The target is an acyl carrier protein from an uncultured Campylobacter species: MKVKVEDILELIKETGVLVDVNTLKSDKILSDQGIDSLDIANIFLNIQEKYDVVIPIEKTQELNSIDKILDYIN

The starting antibody Fv has a heavy chain (HC) and a light chain (LC), each numbered sequentially: VH: QVQLVQSGAEVKKPGSSVKVSCKASGYSLSNFVIHWVRQAPGQGLEWMGVILPIFGSTDYNQRFKGRVTITADESTSTAYMELSSLRSEDTAVYYCARGEFLGSYINYWGQGTLVTVSS VL: DIVMTQTPLSLSVTPGQPASISCRSSRSFVSRLQLRRLHWYLQKPGQSPQLLIYKGSKRNIGVPDRFSGSGSGTDFTLKISRVEAEDVGVYYCSQSLHTLVTFGQGTKLEIK

Computed backbone of the complex, before any changes:
Amino acid sequence: MKVKVEDILELIKETGVLVDVNTLKSDKILSDQGIDSLDIANIFLNIQEKYDVVIPIEKTQELNSIDKILDYIN
Amino acid sequence: QVQLVQSGAEVKKPGSSVKVSCKASGYSLSNFVIHWVRQAPGQGLEWMGVILPIFGSTDYNQRFKGRVTITADESTSTAYMELSSLRSEDTAVYYCARGEFLGSYINYWGQGTLVTVSS
Amino acid sequence: DIVMTQTPLSLSVTPGQPASISCRSSRSFVSRLQLRRLHWYLQKPGQSPQLLIYKGSKRNIGVPDRFSGSGSGTDFTLKISRVEAEDVGVYYCSQSLHTLVTFGQGTKLEIK
């Protein structure tokens, strides 16, 4: 089953970020959209646990948008 | 084996600053997060803040924001916590502690550094 | 701030008997992912704190299986099925739901 943008937006909302997730663009860098580095780390942790995937620490700077995260996990 | 070795005890006057160091042996700081936690005599644990070296970012407990600065030197594998405008109630043991980058818990603690603020 | 409230603050237990420590959060942990943000630490006398239980219920390396963690919503519990002399110290729960980490006020466990 393929993970969609909406699934990642819901996961970001569950992380409890301050940004309204409805304003997020899937092709834009998350940190440029008001999501700070600690929130990004928590988002990656939640992705690993929800989708049972491993995100190596060296990949975390590369996977800096929803679209790039989806490309990695699908 | 992970070891976090902190700088020695300090006695400070009110209004001054203190900078505590925390050297990680055997590992690069960029792979982990470093927390700072303090404990006043006979009291519980109080989280002060964290540095995520891979992102070059910090976050602070709002109670200390403006007085605390956390930094890291990757070349020496050393993290630092500086607390300014010291008051007598800042007398405490200050711990550095390592968390996993993609983990929300603290799994290794330094030995602690006693900072005494007295007039 | 998320406030973590521990009860009891002090506990005296006969060796071999069970012990239970409660931790209540001012904010509900509403999802399975959020439940993994609750942790327990033990500070033995004269020592630095050490990780005991992480991600709600996982035991750290070297932690005996007589320790267990559970809970949901706002209520979390650390249980020791059979207290031993080496278990003395102060137990702290901790939350890390967001960037701010907070600890409970601690529960001192003593042997009577």

The site is mostly helical, with hydrophobic L38, A41, F44, L45 and I57 among polar S37, N42 and N46 and acidic E14, D39 and E49. All structures here are computed models, so every binding outcome is a prediction rather than a measurement.

## Mutant 1

HC S104 in CDR-H3 grazes target L45, and LC T99 in CDR-L3 packs against target L38. What do HC S104H and LC T99A do?

Prediction: Affinity is expected to stay about level. The histidine hydrogen-bonds to target N42 and the L38 backbone, while the alanine mostly lets go of L38. Gain and loss may cancel, and the starting Fv remains the working design.

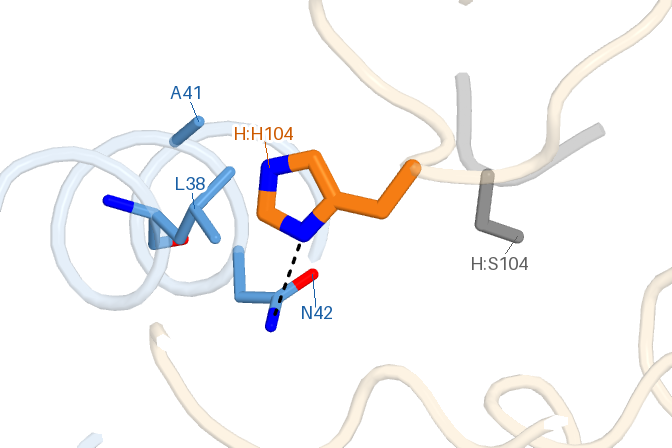
HC S104H beside target L38, A41 and N42, with the old side chain gray, the new one orange and the target blue. The close-ups each come from a single predicted structure, whose polar contacts are dashed; only those that persist from model to model count as bonds in the text.

## Mutant 2

In CDR-L1, LC S31 rests on target E14 and LC L33 on target N46. How do LC S31R and L33Y fare?

Prediction: Binding is predicted to change little, so neither is kept. The tyrosine hydrogen-bonds to E14, perhaps compensating as LC R31 and Q34 lose their contacts there.

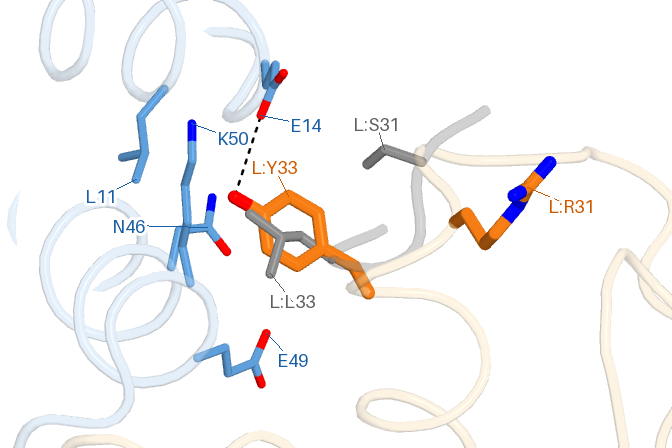
LC L33Y and S31R near target E14, N46 and E49.

## Mutant 3

HC N31 in CDR-H1 brushes target I57, and LC S31 touches target E14. What follows from HC N31H with LC S31D?

Prediction: No real change in affinity is expected, and the working design stands. The histidine packs on I57, but the aspartate leaves E14, plausibly through charge repulsion.

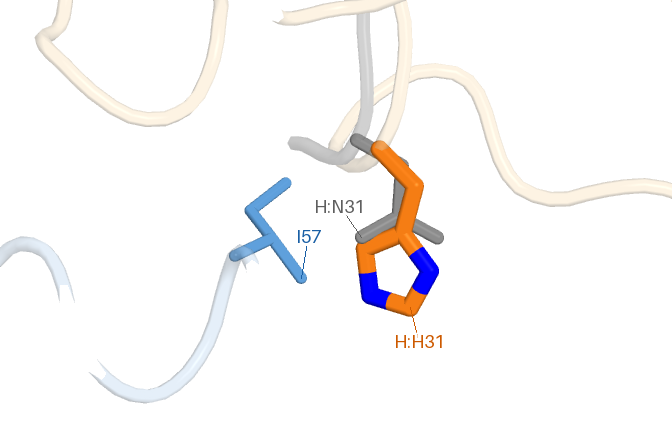
HC N31H beside target I57.

## Mutant 4

HC N31 skims target I57, while LC H98 in CDR-L3 lies against target G16. What about HC N31E with LC H98R?

Prediction: The pair is predicted to strengthen binding and enters the working design. The glutamate packs on I57. The arginine hydrogen-bonds to the G16 backbone and forms a salt bridge with target D39. Its reach and charge offer a likely explanation, though neither mutation is tested alone.

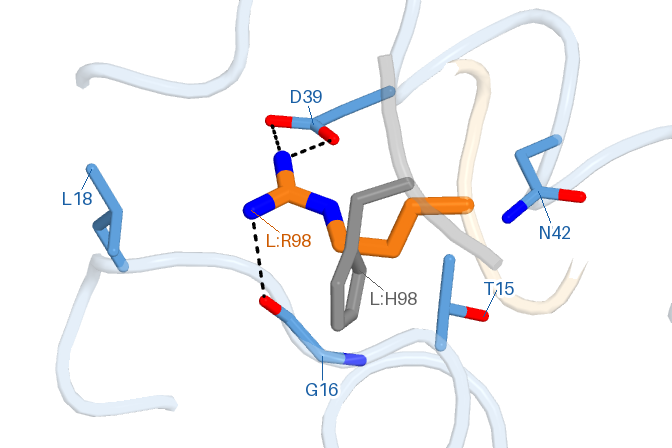
LC H98R among target T15, G16, D39 and N42.

## Mutant 5

In CDR-H3, HC L102 packs against target A41 and F44, and HC S104 grazes target L45. Where do HC L102M and S104R lead?

Prediction: They are expected to reduce affinity and are dropped. The methionine keeps F44 but loses A41, while the arginine packs on L45 and hydrogen-bonds to target N42. Burying its charge could cost more than these contacts repay.

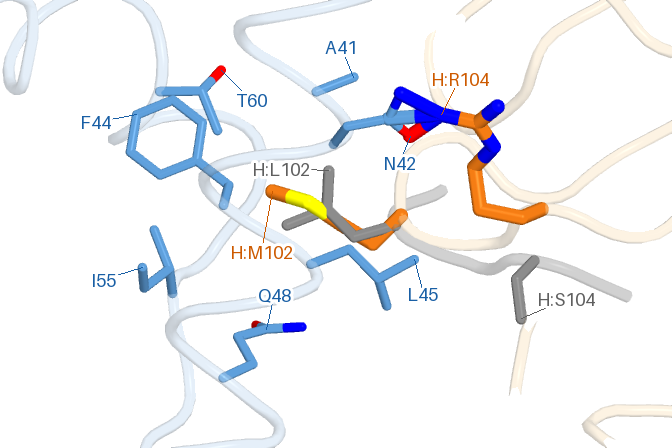
HC L102M and S104R near target A41, N42, F44 and L45.

## Mutant 6

HC F101 in CDR-H3 covers target I57 and T60, and LC R36 in CDR-L1 now only brushes target E49. What happens with HC F101G and LC R36P?

Prediction: This mutant is predicted to weaken binding and is discarded. Neither new residue holds the target, and LC K55 loses its salt bridge to E49. Glycine probably leaves a hydrophobic gap, and proline may distort its loop.

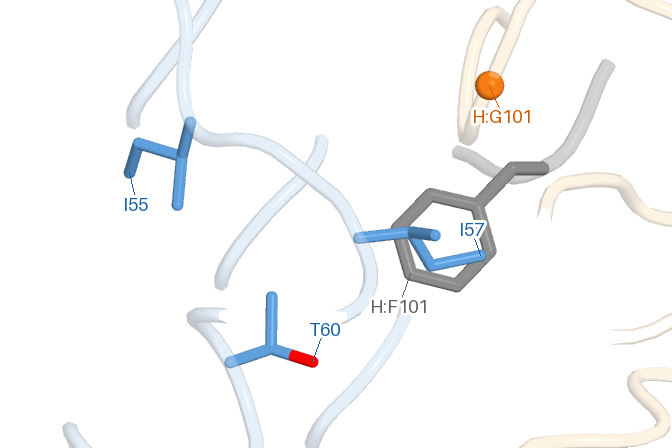
HC F101G beside target I55, I57 and T60.

## Mutant 7

HC S57 in CDR-H2 hydrogen-bonds to target S37, and LC Q34 in CDR-L1 skims target E14. What do HC S57G and LC Q34D bring?

Prediction: Lower affinity is expected, so both are rejected. Glycine cannot make the side-chain hydrogen bond, the aspartate loses E14, and LC S31 loses its bond to E14 too. A negative charge may be unwelcome beside that glutamate.

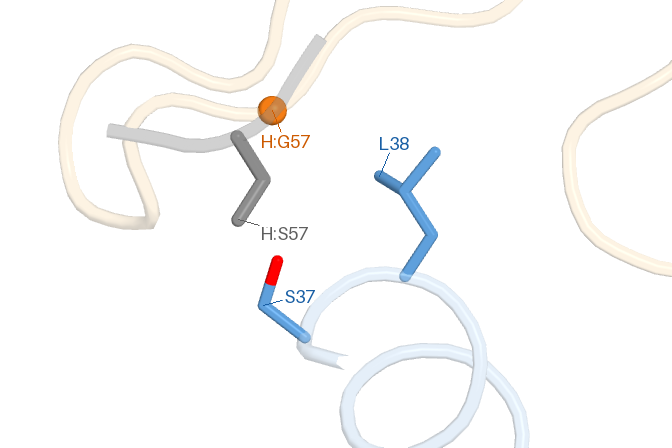
HC S57G near target S37 and L38.

## Mutant 8

HC S57 bonds to target S37, while LC R98 holds target G16 and D39. What is the effect of HC S57M with LC R98N?

Prediction: Binding is predicted to weaken, and the working design stays. The methionine trades the hydrogen bond for packing on target S37 and L38, and the short, neutral asparagine only grazes target N42. The lost salt bridge is a plausible cause.

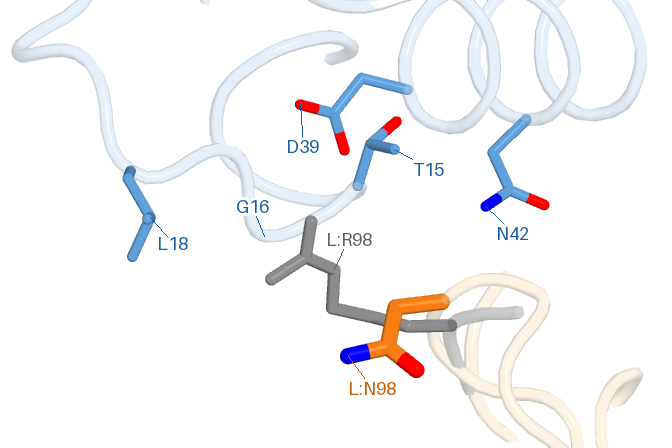
LC R98N near target G16, D39 and N42.

## Mutant 9

In CDR-H2, HC L52 packs against target L38 and HC I54 against target I57. How do HC L52V and I54N turn out?

Prediction: They are expected to reduce affinity sharply and are abandoned. No reliable complex emerges, so new contacts cannot be read. Shortening one hydrophobic side chain and making another polar may undermine this patch.

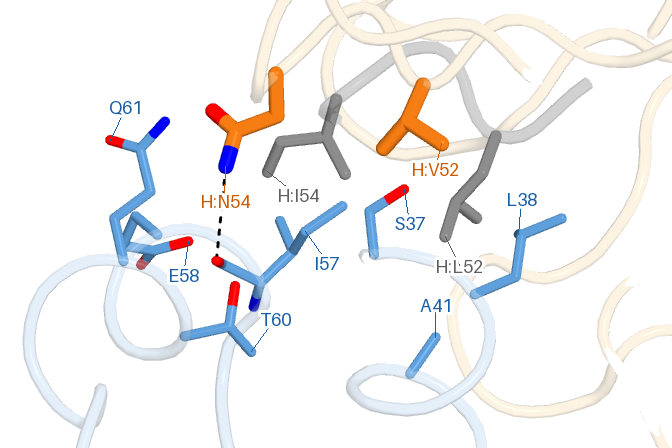
HC I54N and L52V near target L38, I57 and Q61.

## Mutant 10

HC S57 hydrogen-bonds to target S37, and LC S31 to target E14. What comes of HC S57Q and LC S31Y?

Prediction: Much weaker binding is predicted, and neither is retained. Both hydrogen bonds vanish: the glutamine packs on target L38 and the tyrosine finds no steady partner. The larger side chains may shift the fit, since LC R37 also slips off target L45.

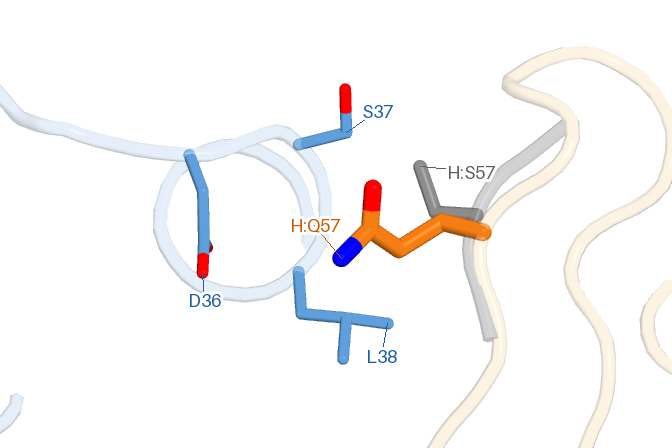
HC S57Q near target D36, S37 and L38.

## Mutant 11

HC E31 packs on target I57, and LC R36 lightly touches target E49. What changes with HC E31F and LC R36K?

Prediction: The pair is expected to reduce affinity and is set aside. The phenylalanine keeps I57 and the lysine bonds to the E49 backbone. However, other CDR-L1 contacts disappear and LC R32 nears target K50, so like-charge repulsion may contribute.

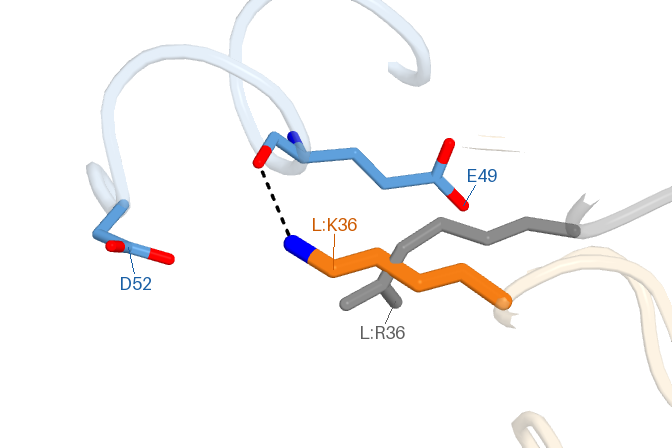
LC R36K near target E49 and D52.

## Mutant 12

HC F101 covers target I57 and T60, while LC R37 in CDR-L1 packs on target L45 and hydrogen-bonds to target N46. What do HC F101L and LC R37A yield?

Prediction: They are predicted to weaken binding greatly and are not kept. The complex is too uncertain to interpret. Losing the aromatic ring, the arginine or both could remove an anchor.

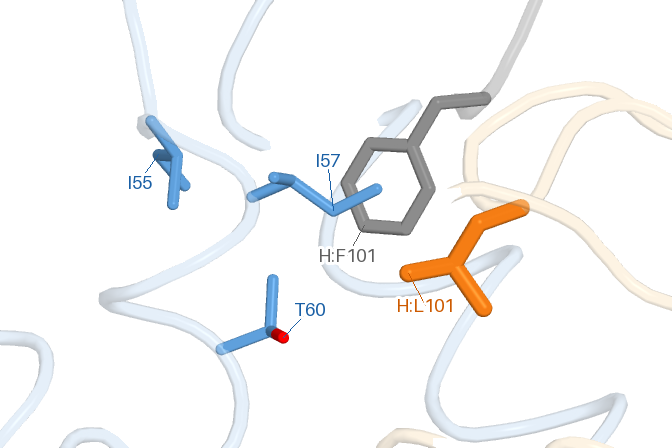
HC F101L beside target I55, I57 and T60.

## Mutant 13

HC S30 in CDR-H1 brushes target I57, and HC L102 packs on target A41 and F44. How do HC S30T and L102G compare?

Prediction: Expected affinity hardly moves, leaving the working design in place. Both new residues make only glancing contact. The leucine therefore seems dispensable, which points tentatively to the arginine in mutant 5.

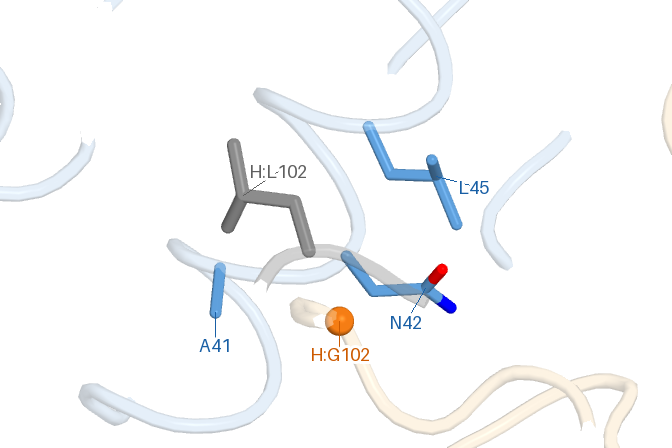
HC L102G near target A41, N42 and L45, with the old binder laid onto the new pose.

## Mutant 14

HC I54 packs on target I57, whereas HC G99 in CDR-H3 has no steady contact. What results from HC I54L and G99Q?

Prediction: This mutant is expected to enhance affinity and becomes the working design. The leucine still packs on I57, and the glutamine stays off the target. The contacts do not explain the gain.

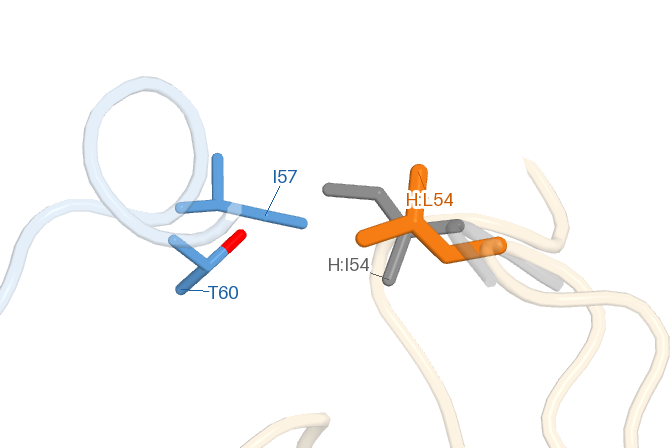
HC I54L beside target I57 and T60.

## Mutant 15

Neither LC R32 in CDR-L1 nor LC V101 in CDR-L3 steadily touches the target. What do LC R32F and V101Y do?

Prediction: They are predicted to strengthen binding, and both are carried forward. The phenylalanine packs against target E49, while the tyrosine makes no steady contact. HC F55 gains target A41 and T60, and the HC L102 backbone bonds to target Q48, suggesting that the whole Fv seats better.

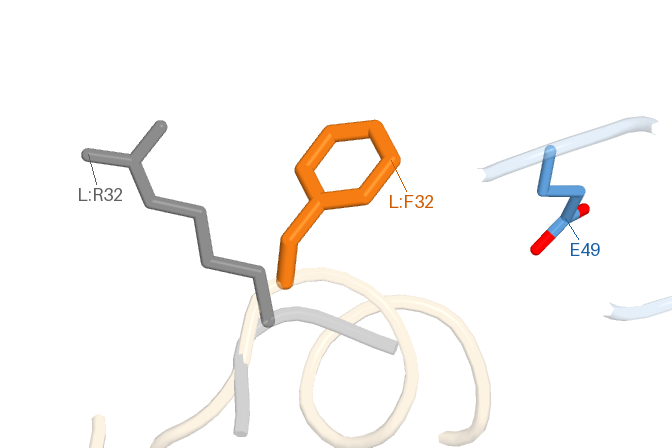
LC R32F beside target E49.

## Mutant 16

HC F55 in CDR-H2 spans target S37, A41 and T60. LC R37 engages target L45 and N46 and now forms a salt bridge with target E49. What follows from HC F55L and LC R37F?

Prediction: A large drop in affinity is expected, so both are rejected. The leucine keeps only S37, and the phenylalanine only L45. The first probably lacks breadth, and the second cannot supply arginine's polar bonds.

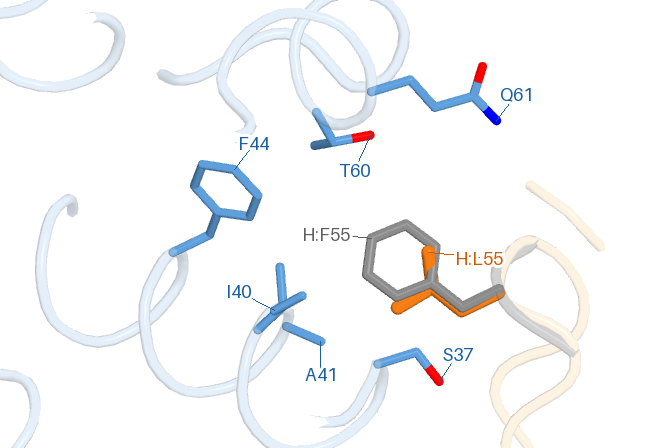
HC F55L near target S37, A41 and T60.

## Mutant 17

HC S30 grazes target I57, while HC S57 bonds to target S37 and packs on target L38. What about HC S30L with S57G?

Prediction: Binding is predicted to stay much the same, and neither is adopted. The leucine merely brushes I57, and the glycine S37. The serine's hydrogen bond appears optional here, which casts suspicion on LC Q34D in mutant 7.

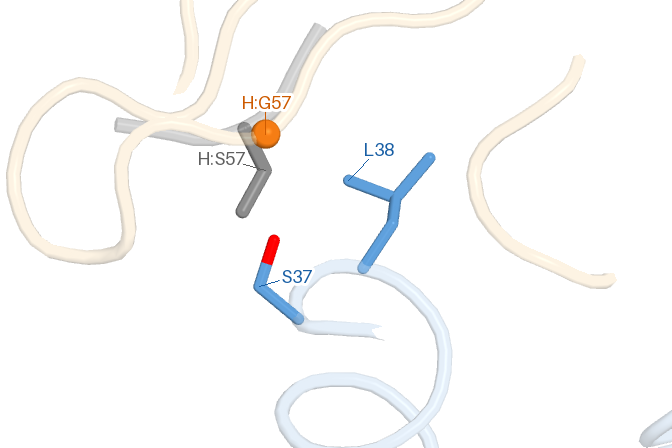
HC S57G beside target S37 and L38.

## Mutant 18

HC S30 skims target I57, and HC S104 now packs on target L45. How do HC S30L and S104P fare?

Prediction: Affinity is expected to hold steady, so the working design stays. Both contacts persist, suggesting that neither depends on a hydroxyl group.

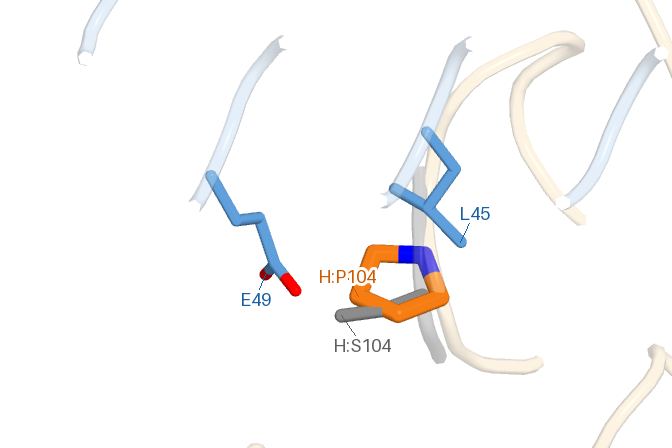
HC S104P near target L45 and E49.

## What the target favors

The best design is mutant 15, predicted to bind far more strongly than the start. It carries HC N31E, I54L and G99Q with LC R32F, H98R and V101Y: VH: QVQLVQSGAEVKKPGSSVKVSCKASGYSLSEFVIHWVRQAPGQGLEWMGVILPLFGSTDYNQRFKGRVTITADESTSTAYMELSSLRSEDTAVYYCARQEFLGSYINYWGQGTLVTVSS VL: DIVMTQTPLSLSVTPGQPASISCRSSRSFVSFLQLRRLHWYLQKPGQSPQLLIYKGSKRNIGVPDRFSGSGSGTDFTLKISRVEAEDVGVYYCSQSLRTLYTFGQGTKLEIK

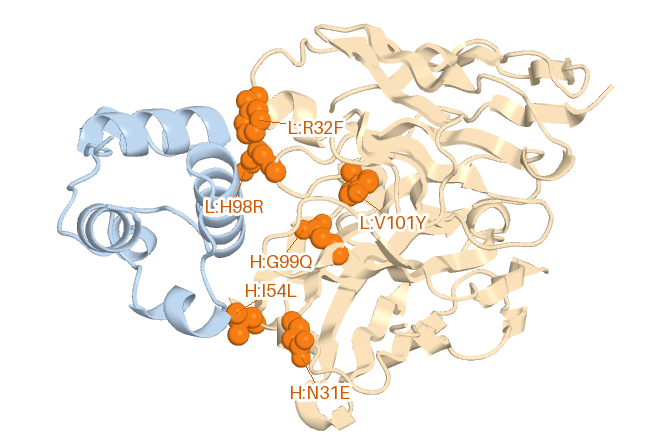
The whole final complex, target pale blue and binder pale orange, with side chains that differ from the start as orange spheres.

Because mutations come in pairs, individual roles are inferred. The predictions favor hydrophobic HC L52 and L54 against target L38 and I57, with aromatic HC F55 and F101 covering target A41, I57 and T60. They also favor positive LC side chains facing the target's acidic groups: R98 at D39, and R36, R37 and K55 at E49, with LC F32 packing alongside.

HC positions 30, 102 and 104 tolerate some variation, and HC 57 seems best kept small. The predictions argue against shrinking the two HC phenylalanines, making HC 54 polar, replacing LC R37 or R98 and, more tentatively, putting arginine at HC 104 or aspartate at LC 34.